Interviewer: The target is thioredoxin from Flavobacteriaceae: MKKILFILLFTVFTSINGIAQGLTWHTNMDEAFDIAAKEEKPLMLFFTGSDWCGWCIKLQNEVFKTADFKKWAKDNVVLVELDYPKRTPQAQELKTQNYELQRMFNVRGYPTVFFANPQNMAEGKKNLNSLGSTGFVRGGAEKWLAVANNIIKK

The starting nanobody, numbered sequentially along its chain, is: QVQLQESGGGLVQPGGSLRLSCTASESFSKFRTFGWYRQISGKERELVARIIGPSMETDYSDSVKGRFTITRDNTKNTVYLQMNSLKRGDTAVYYCNAESTLKFWTLNIWGQGTQVTVSS

Computed backbone of the complex, before any changes:
């Protein structure tokens, strides 16, 4: 009885852990960079307006919330959300980070999704090697992921 | 959203010349450094030439000094690589690069590459 209960509890625990492994959208660029460099994965930078950008919300609903995207993203990229809200309060440190990254990447429209390979450099410098960018792509997750895969292949 | 598009690659005889062009989709003003890199088959990508603005200072790899010239046309948002006296060892995919720096961050934008083949 104790061994059977322990086995069942262990099985349920592993199942719960599998379901609980959600997709992480980082908001801190330095943390995401370090993870991406360690895992040898590109960064996926999502420039968005969470409380005003209709096309951004459409991209999230048609692509980023799908099971196909979540499986692909876990295996292929480190996700970063770079939000530019118009009505929602944002901590000053986050607002400053996101403004600087918008300027650096010369983002002029939303949504913009940028892919870059991280590379640590001498003297604490951090290099972002751009692989390319995309925005909204008609045709749902399948079509969007086809574009994203072409960008991240070397 | 900044895109770099290379052109001017192709097949050329040893001793011949080619001019590569790289056009940016937006103004050059956000980028400090433009460069040409190449990847010889089976090797890592290497610097060929770069031009550092606003001083317009140039830097060349030893293998191309005296044969290649990088120039920049700000009115066309275009960087050129004039390649003279081409050798079989110059056969590679040539990539345009633009570099932007903000604090600790360096962003490198790359073109898709253009093939240069120096024949037989």
């Amino acid at each position: 009885m104790k061994k059977i209960l322990f086995i069942l509890l262990f099985t349920v625990f592993t199942s719960i852990n599998g379901i609980a492994q959600g997709l992480t959208w980082h908001t801190n660029m330095d943390e995401a960079f370090d993870i991406a460099a360690k895992e040898e994965k590109p960064l996926m930078l999502f420039f968005t307006g969470s409380d005003w950008c209709g096309w951004c919300i459409k991209l999230q609903n048609e692509v980023f919330k799908t099971a196909d995207f979540k499986k692909w993203a876990k295996d292929n990229v480190v996700l970063v959300e770079l939000d530019y809200p118009k009505r929602t309060p944002q901590a000053q440190e986050l607002k400053t980070q996101n403004y600087e990254l918008q300027r650096m990447f010369n983002v002029r429209g939303y949504p913009t999704v940028f892919f870059a390979n991280p590379q640590n450099m001498a003297e604490g410098k951090k290099n972002l090697n751009s692989l390319g960018s995309t925005g909204f792509v008609r045709g749902g997750a399948e079509k969007w992921l086809a574009v994203a895969n072409n960008i991240i292949k070397k | 959203q900044v895109q770099l598009q290379e052109s001017g690659g192709g097949l050329v005889q040893p001793g011949g010349s080619l001019r590569l062009s790289c056009t940016a989709s937006e103004s050059f003003s956000k980028f400090r450094t433009f460069g040409w890199y190449r990847q010889i088959s089976g090797k890592e990508r290497e610097l060929v030439a770069r031009i550092i603005g606003p001083s317009m200072e140039t830097d060349y790899s030893d293998s191309v000094k005296g044969r290649f010239t990088i120039t920049r046309d700000n009115t066309k948002n275009t960087v050129y690589l004039q390649m003279n006296s081409l050798k079989r060892g110059d056969t590679a995919v040539y990539y345009c690069n633009a570099e932007s720096t903000l604090k600790f961050w360096t962003l490198n934008i790359w073109g898709q590459g253009t093939q240069v083949t120096v024949s037989s």

Designer: Every structure and binding outcome here is predicted rather than measured.

Interviewer: Would Thr101→Tyr + Thr106→Asp + Ile109→Leu in CDR3 make the binder better?

Designer: Probably not; it looks far worse, with no reliable pose. Binder Thr106 makes backbone hydrogen bonds to target Lys126 and Leu128, while the other two only graze the target. A charge there might disturb that pairing, but the edits can't be separated.

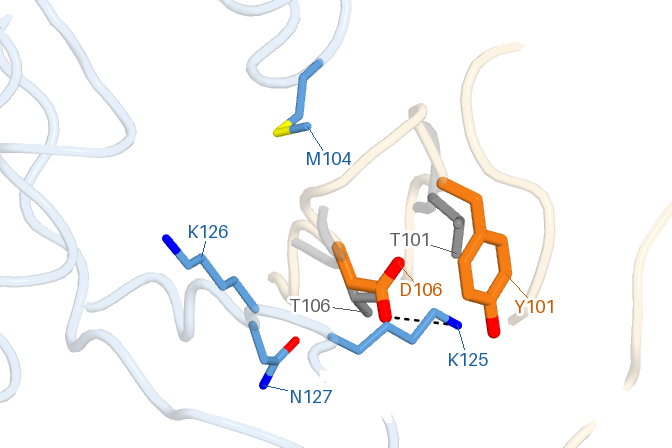
Thr106→Asp and Thr101→Tyr near target Met104 and Lys126, with old side chains gray, new ones orange and target residues blue. These views use one predicted model apiece and draw its polar contacts as dashes; the text goes by what most predictions agree on, which may be fewer bonds.

Interviewer: Is the effect of Trp105→Val + Ile109→Asn on affinity positive, negative or null?

Designer: Negative, in the prediction, and the pose becomes uncertain. Binder Trp105 rests against target Met29, Asp30, Phe33, Met104, Lys126 and Leu128. Valine may be too small to span that largely hydrophobic patch, though Asn109 could share the blame.

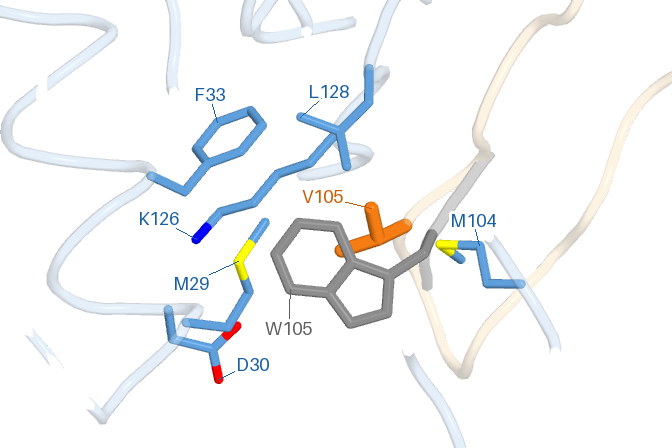
Trp105→Val among target Met29, Phe33, Met104 and Leu128.

Interviewer: Does Leu107→Tyr favour binding or disfavour it?

Designer: It is predicted to disfavour it strongly, leaving no dependable pose. This CDR3 leucine nestles against target Met104, Phe105 and Leu128, a greasy site that may not accommodate a ring tipped with a hydroxyl.

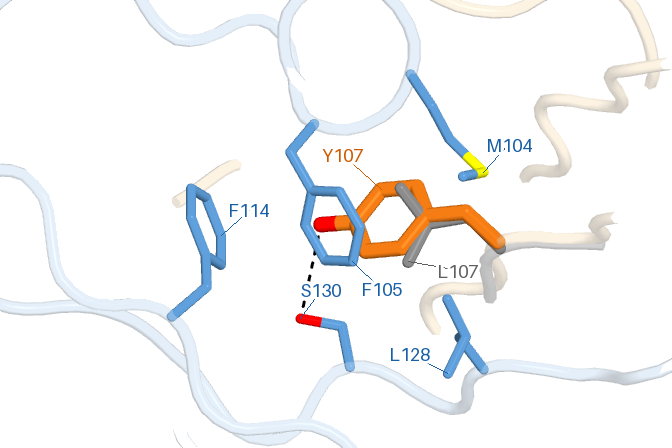
Leu107→Tyr beside target Met104, Phe105 and Leu128.

Interviewer: Would Leu102→Thr + Asn108→Gln improve the binder?

Designer: Probably, yes, and this variant becomes the baseline. Thr102 keeps leucine's packing on target Glu100 and Met104, adding a hydrogen bond to Glu100 and a backbone one to Lys125. Gln108 retains its hydrogen bonds to target Asn127, Leu128 and Ser130. Binder Lys103 loses its salt bridge to target Glu100, but the pair of edits apparently compensates.

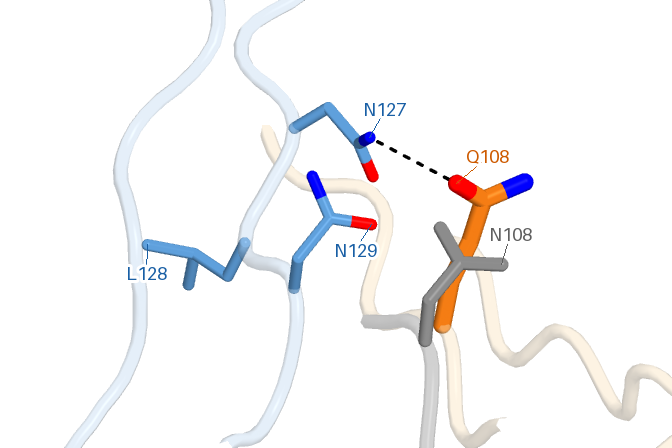
Asn108→Gln alongside target Asn127, Leu128 and Asn129.

Interviewer: What is the effect of Thr106→Ala on affinity?

Designer: Positive, as modelled, so it joins the baseline. Alanine gives up packing against target Asn127 but keeps the backbone bonds to Lys126 and Leu128, and binder Lys103 gains one to target Lys125. A smaller side chain may let the backbones settle together.

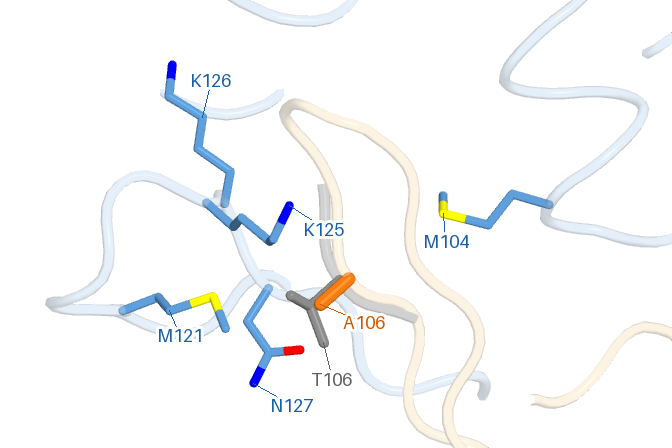
Thr106→Ala near target Lys125, Lys126 and Asn127.

Interviewer: Does Lys30→Ile, in CDR1, favour binding?

Designer: It is expected to disfavour it. Isoleucine still touches target Asn106, but may suit that polar neighbour less well. Farther away, binder Lys103 loses its bond to target Lys125.

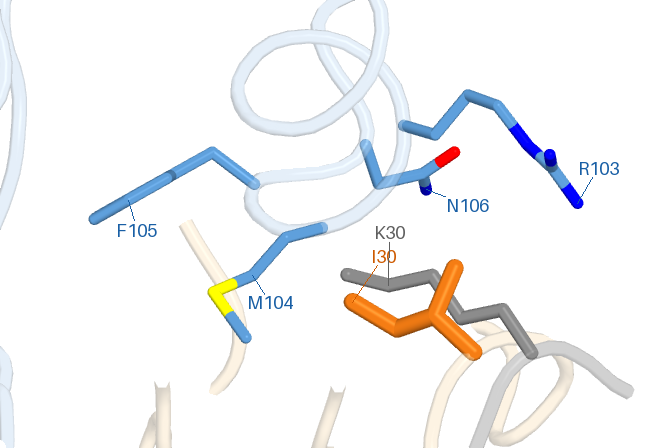
Lys30→Ile next to target Asn106.

Interviewer: Would Lys30→Arg make it better?

Designer: Probably not; it looks unchanged, so lysine stays. Arginine keeps the contact with target Asn106 and adds a hydrogen bond to the backbone of Met104, without evident benefit. Either long, positive side chain seems acceptable.

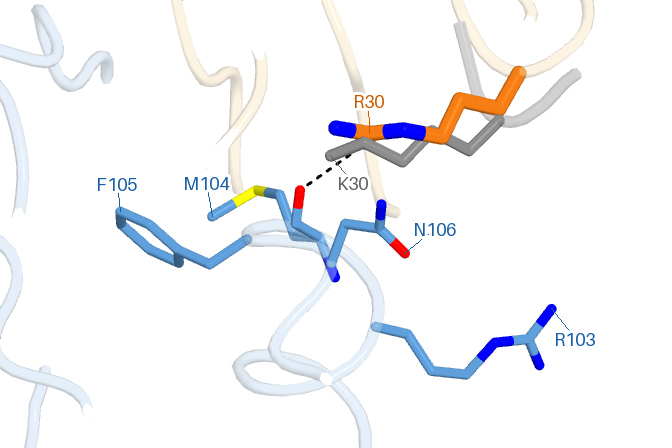
Lys30→Arg near target Met104 and Asn106.

Interviewer: Is Trp105→His + Gln108→Asn positive, negative or null for affinity?

Designer: Strongly negative, by prediction, with no trustworthy pose. Asparagine already served at binder position 108 in the starting design, so suspicion falls on histidine, a smaller, more polar ring facing target Phe33 and Leu128.

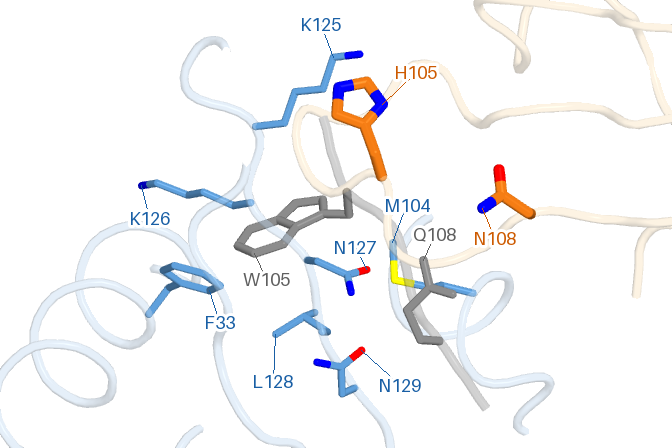
Trp105→His and Gln108→Asn with target Phe33, Asn127 and Leu128.

Interviewer: Does Lys103→Val + Leu107→Tyr help or hinder binding?

Designer: It should hinder it badly, and no convincing pose emerges. Binder Lys103 offers a backbone bond to target Lys125, but tyrosine alone was already very damaging, so this says little about valine.

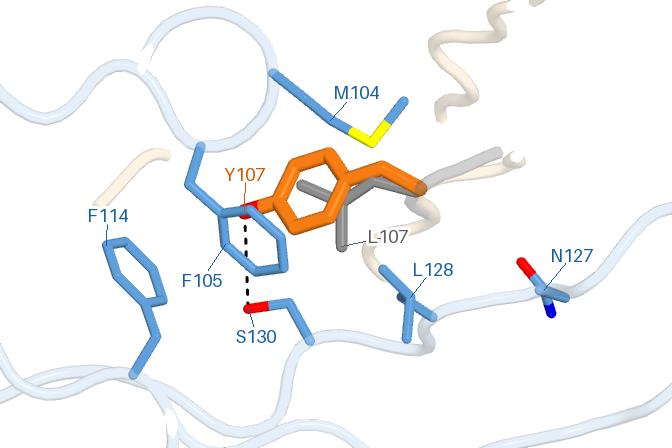
Leu107→Tyr against target Met104, Phe105 and Ser130.

Interviewer: Would Trp105→Ile + Gln108→Ser be an improvement?

Designer: Probably not; it looks far worse, and its placement is unresolved. Isoleucine is hydrophobic but lacks tryptophan's broad face, while serine may not reach target Asn129 as glutamine does. Either could matter.

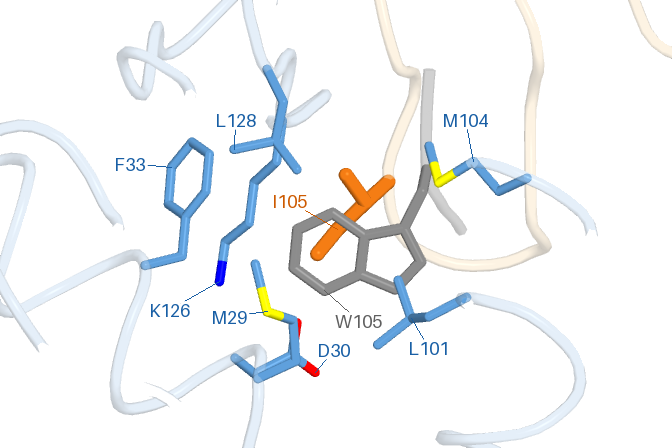
Trp105→Ile facing target Met29, Phe33 and Leu128.

Interviewer: Which way does Leu107→Phe move affinity?

Designer: Down, in the model. The ring still meets target Met104, Phe105 and Ser130 but loses Leu128, and binder Glu26 and Lys103 each drop a hydrogen bond. It fares better than tyrosine did, suggesting that both bulk and the hydroxyl carry a cost.

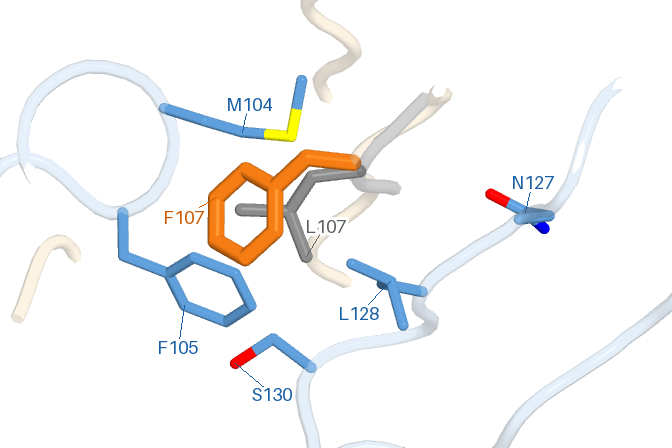
Leu107→Phe near target Met104, Phe105 and Leu128.

Interviewer: Does Leu107→Asn favour binding or disfavour it?

Designer: The prediction is strongly unfavourable, without a credible pose. Asparagine is close to leucine in size, so the likely problem is a polar amide against target Met104, Phe105 and Leu128.

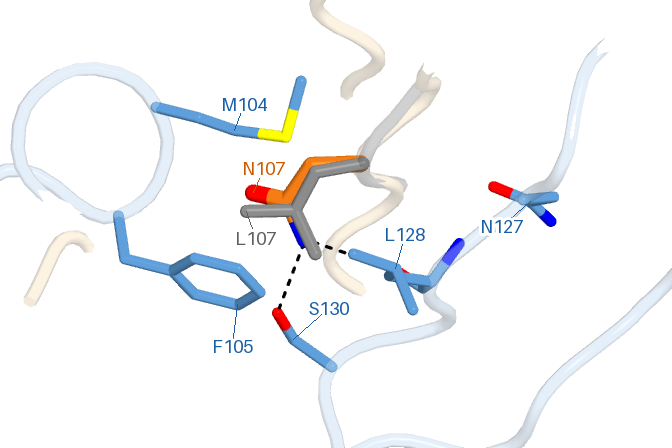
Leu107→Asn beside target Met104, Phe105 and Leu128.

Interviewer: Would Leu107→Asp make the binder better?

Designer: Probably not; it looks far worse, again with no settled pose. Burying a charge where leucine meets those hydrophobic residues would mean shedding water for little return.

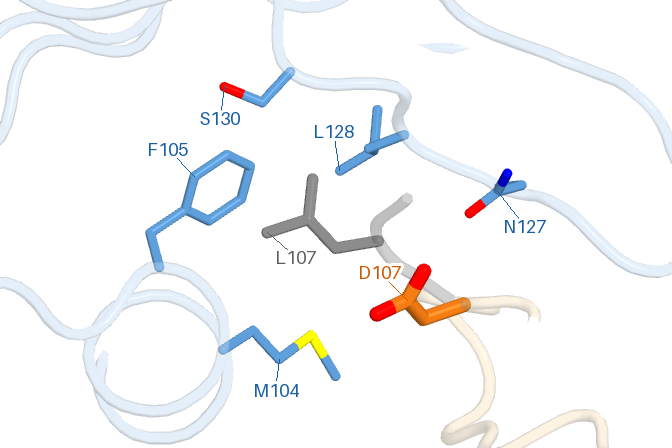
Leu107→Asp by target Met104, Phe105 and Leu128.

Interviewer: Is the effect of Ser100→Asp, in CDR3, positive, negative or null?

Designer: Negative, as computed. Both side chains merely brush target Met104. Binder Lys30 gains a hydrogen bond to the backbone of target Arg103, while binder Lys103 loses its bond to target Lys125. These shifts don't clearly explain the decline.

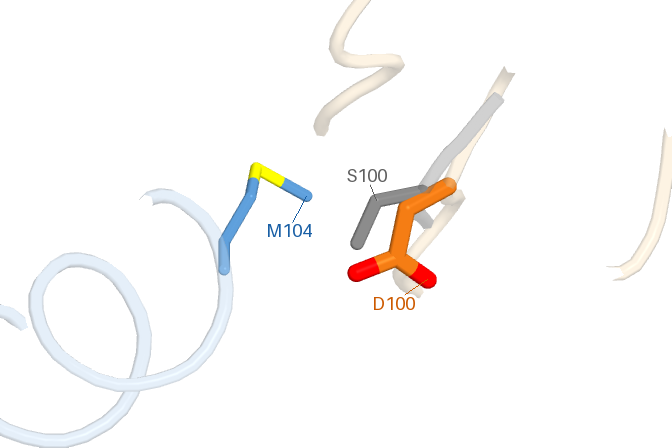
Ser100→Asp near target Met104.

Interviewer: Does Lys103→Gln favour binding or disfavour it?

Designer: Neither, it seems from the prediction, so the baseline stands. The bond to target Lys125 uses the binder's backbone and survives, suggesting the charge is dispensable.

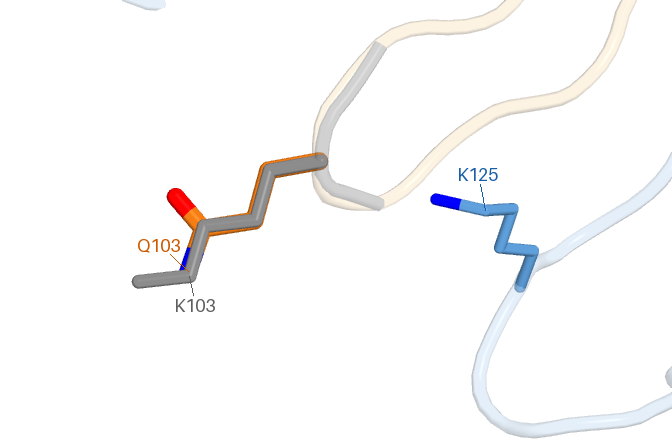
Lys103→Gln next to target Lys125.

Interviewer: Would Met56→Gly + Phe104→Asp + Trp105→Phe make it better?

Designer: Probably, yes, and all three enter the baseline. Binder Phe105 touches the same target residues as tryptophan, so a smaller aromatic ring appears sufficient. Asp104 loses the backbone bond to target Lys126, and position 56, in CDR2, has no lasting contact either way. The contacts don't reveal the source of the gain.

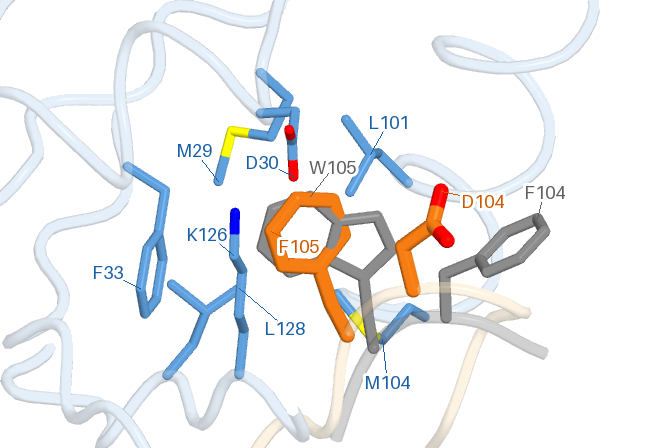
Trp105→Phe and Phe104→Asp near target Asp30, Phe33 and Lys126.

Interviewer: What does Ser100→Phe + Phe105→Ile + Gln108→Leu do to affinity?

Designer: It is predicted to fall sharply, with no reliable pose. The variant adds bulk beside target Met104, removes the binder's ring at 105 and gives up the amide that bonds to target Asn127. Any of these could be responsible.

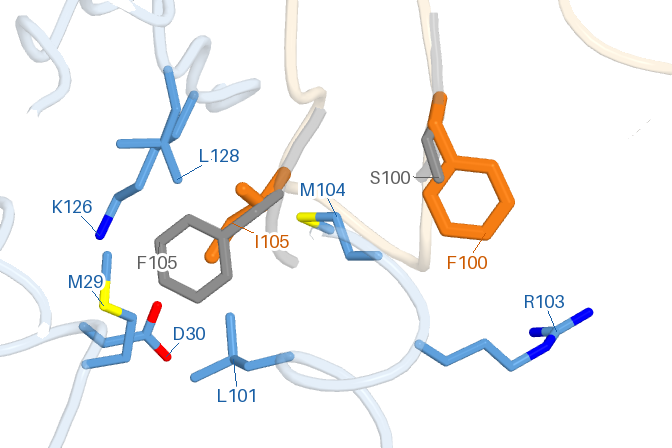
Phe105→Ile and Ser100→Phe around target Met29, Met104 and Leu128.

Interviewer: Does Ser100→Asn favour binding or disfavour it?

Designer: It favours it, in the model, and is kept. Asparagine retains serine's contact with target Met104 and adds a hydrogen bond to that residue's backbone. An amide can donate to a carbonyl, which may be why it outperforms aspartate. Binder Gln1 also gains contacts with target Ser130 and Gly132.

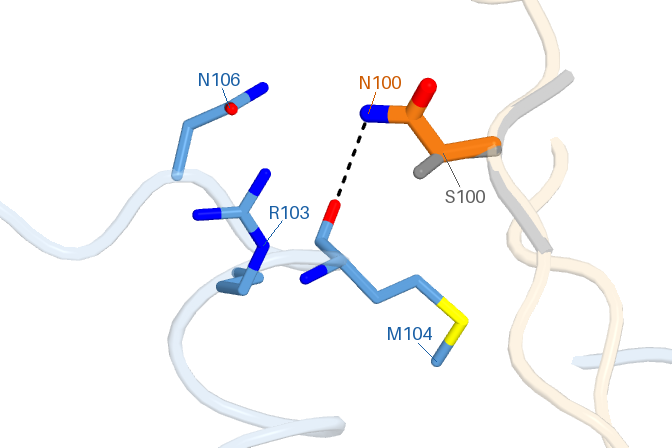
Ser100→Asn near target Arg103, Met104 and Asn106.

Interviewer: Which design is best overall?

Designer: That variant, predicted to be far better than the start, with a confidently modelled interface. It carries Met56→Gly + Ser100→Asn + Leu102→Thr + Phe104→Asp + Trp105→Phe + Thr106→Ala + Asn108→Gln: QVQLQESGGGLVQPGGSLRLSCTASESFSKFRTFGWYRQISGKERELVARIIGPSGETDYSDSVKGRFTITRDNTKNTVYLQMNSLKRGDTAVYYCNAENTTKDFALQIWGQGTQVTVSS

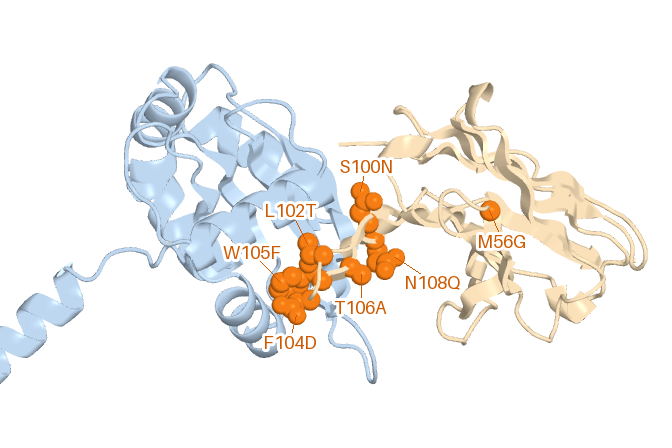
The final complex, with the target pale blue, the binder pale orange and side chains that differ from the start as orange spheres.

Interviewer: What does this target want from a binder?

Designer: The predictions favour a CDR3 that pairs its backbone with the target strand at Lys126, Leu128 and Ser130, anchored by two hydrophobic side chains. Binder position 105 suits phenylalanine or tryptophan, against target Met29, Phe33, Met104 and Leu128. Position 107 suits leucine, against target Met104, Phe105 and Leu128.

Around those anchors, they favour small alanine at binder position 106, neutral asparagine at 100, and threonine at 102 together with glutamine at 108. Lysine or arginine serves at 30, and lysine or glutamine at 103.

They argue against aromatic, polar or charged replacements at binder position 107, aspartate at 100 and isoleucine at 30. Valine, isoleucine and histidine at 105 also look unfavourable, though each appears only alongside other edits.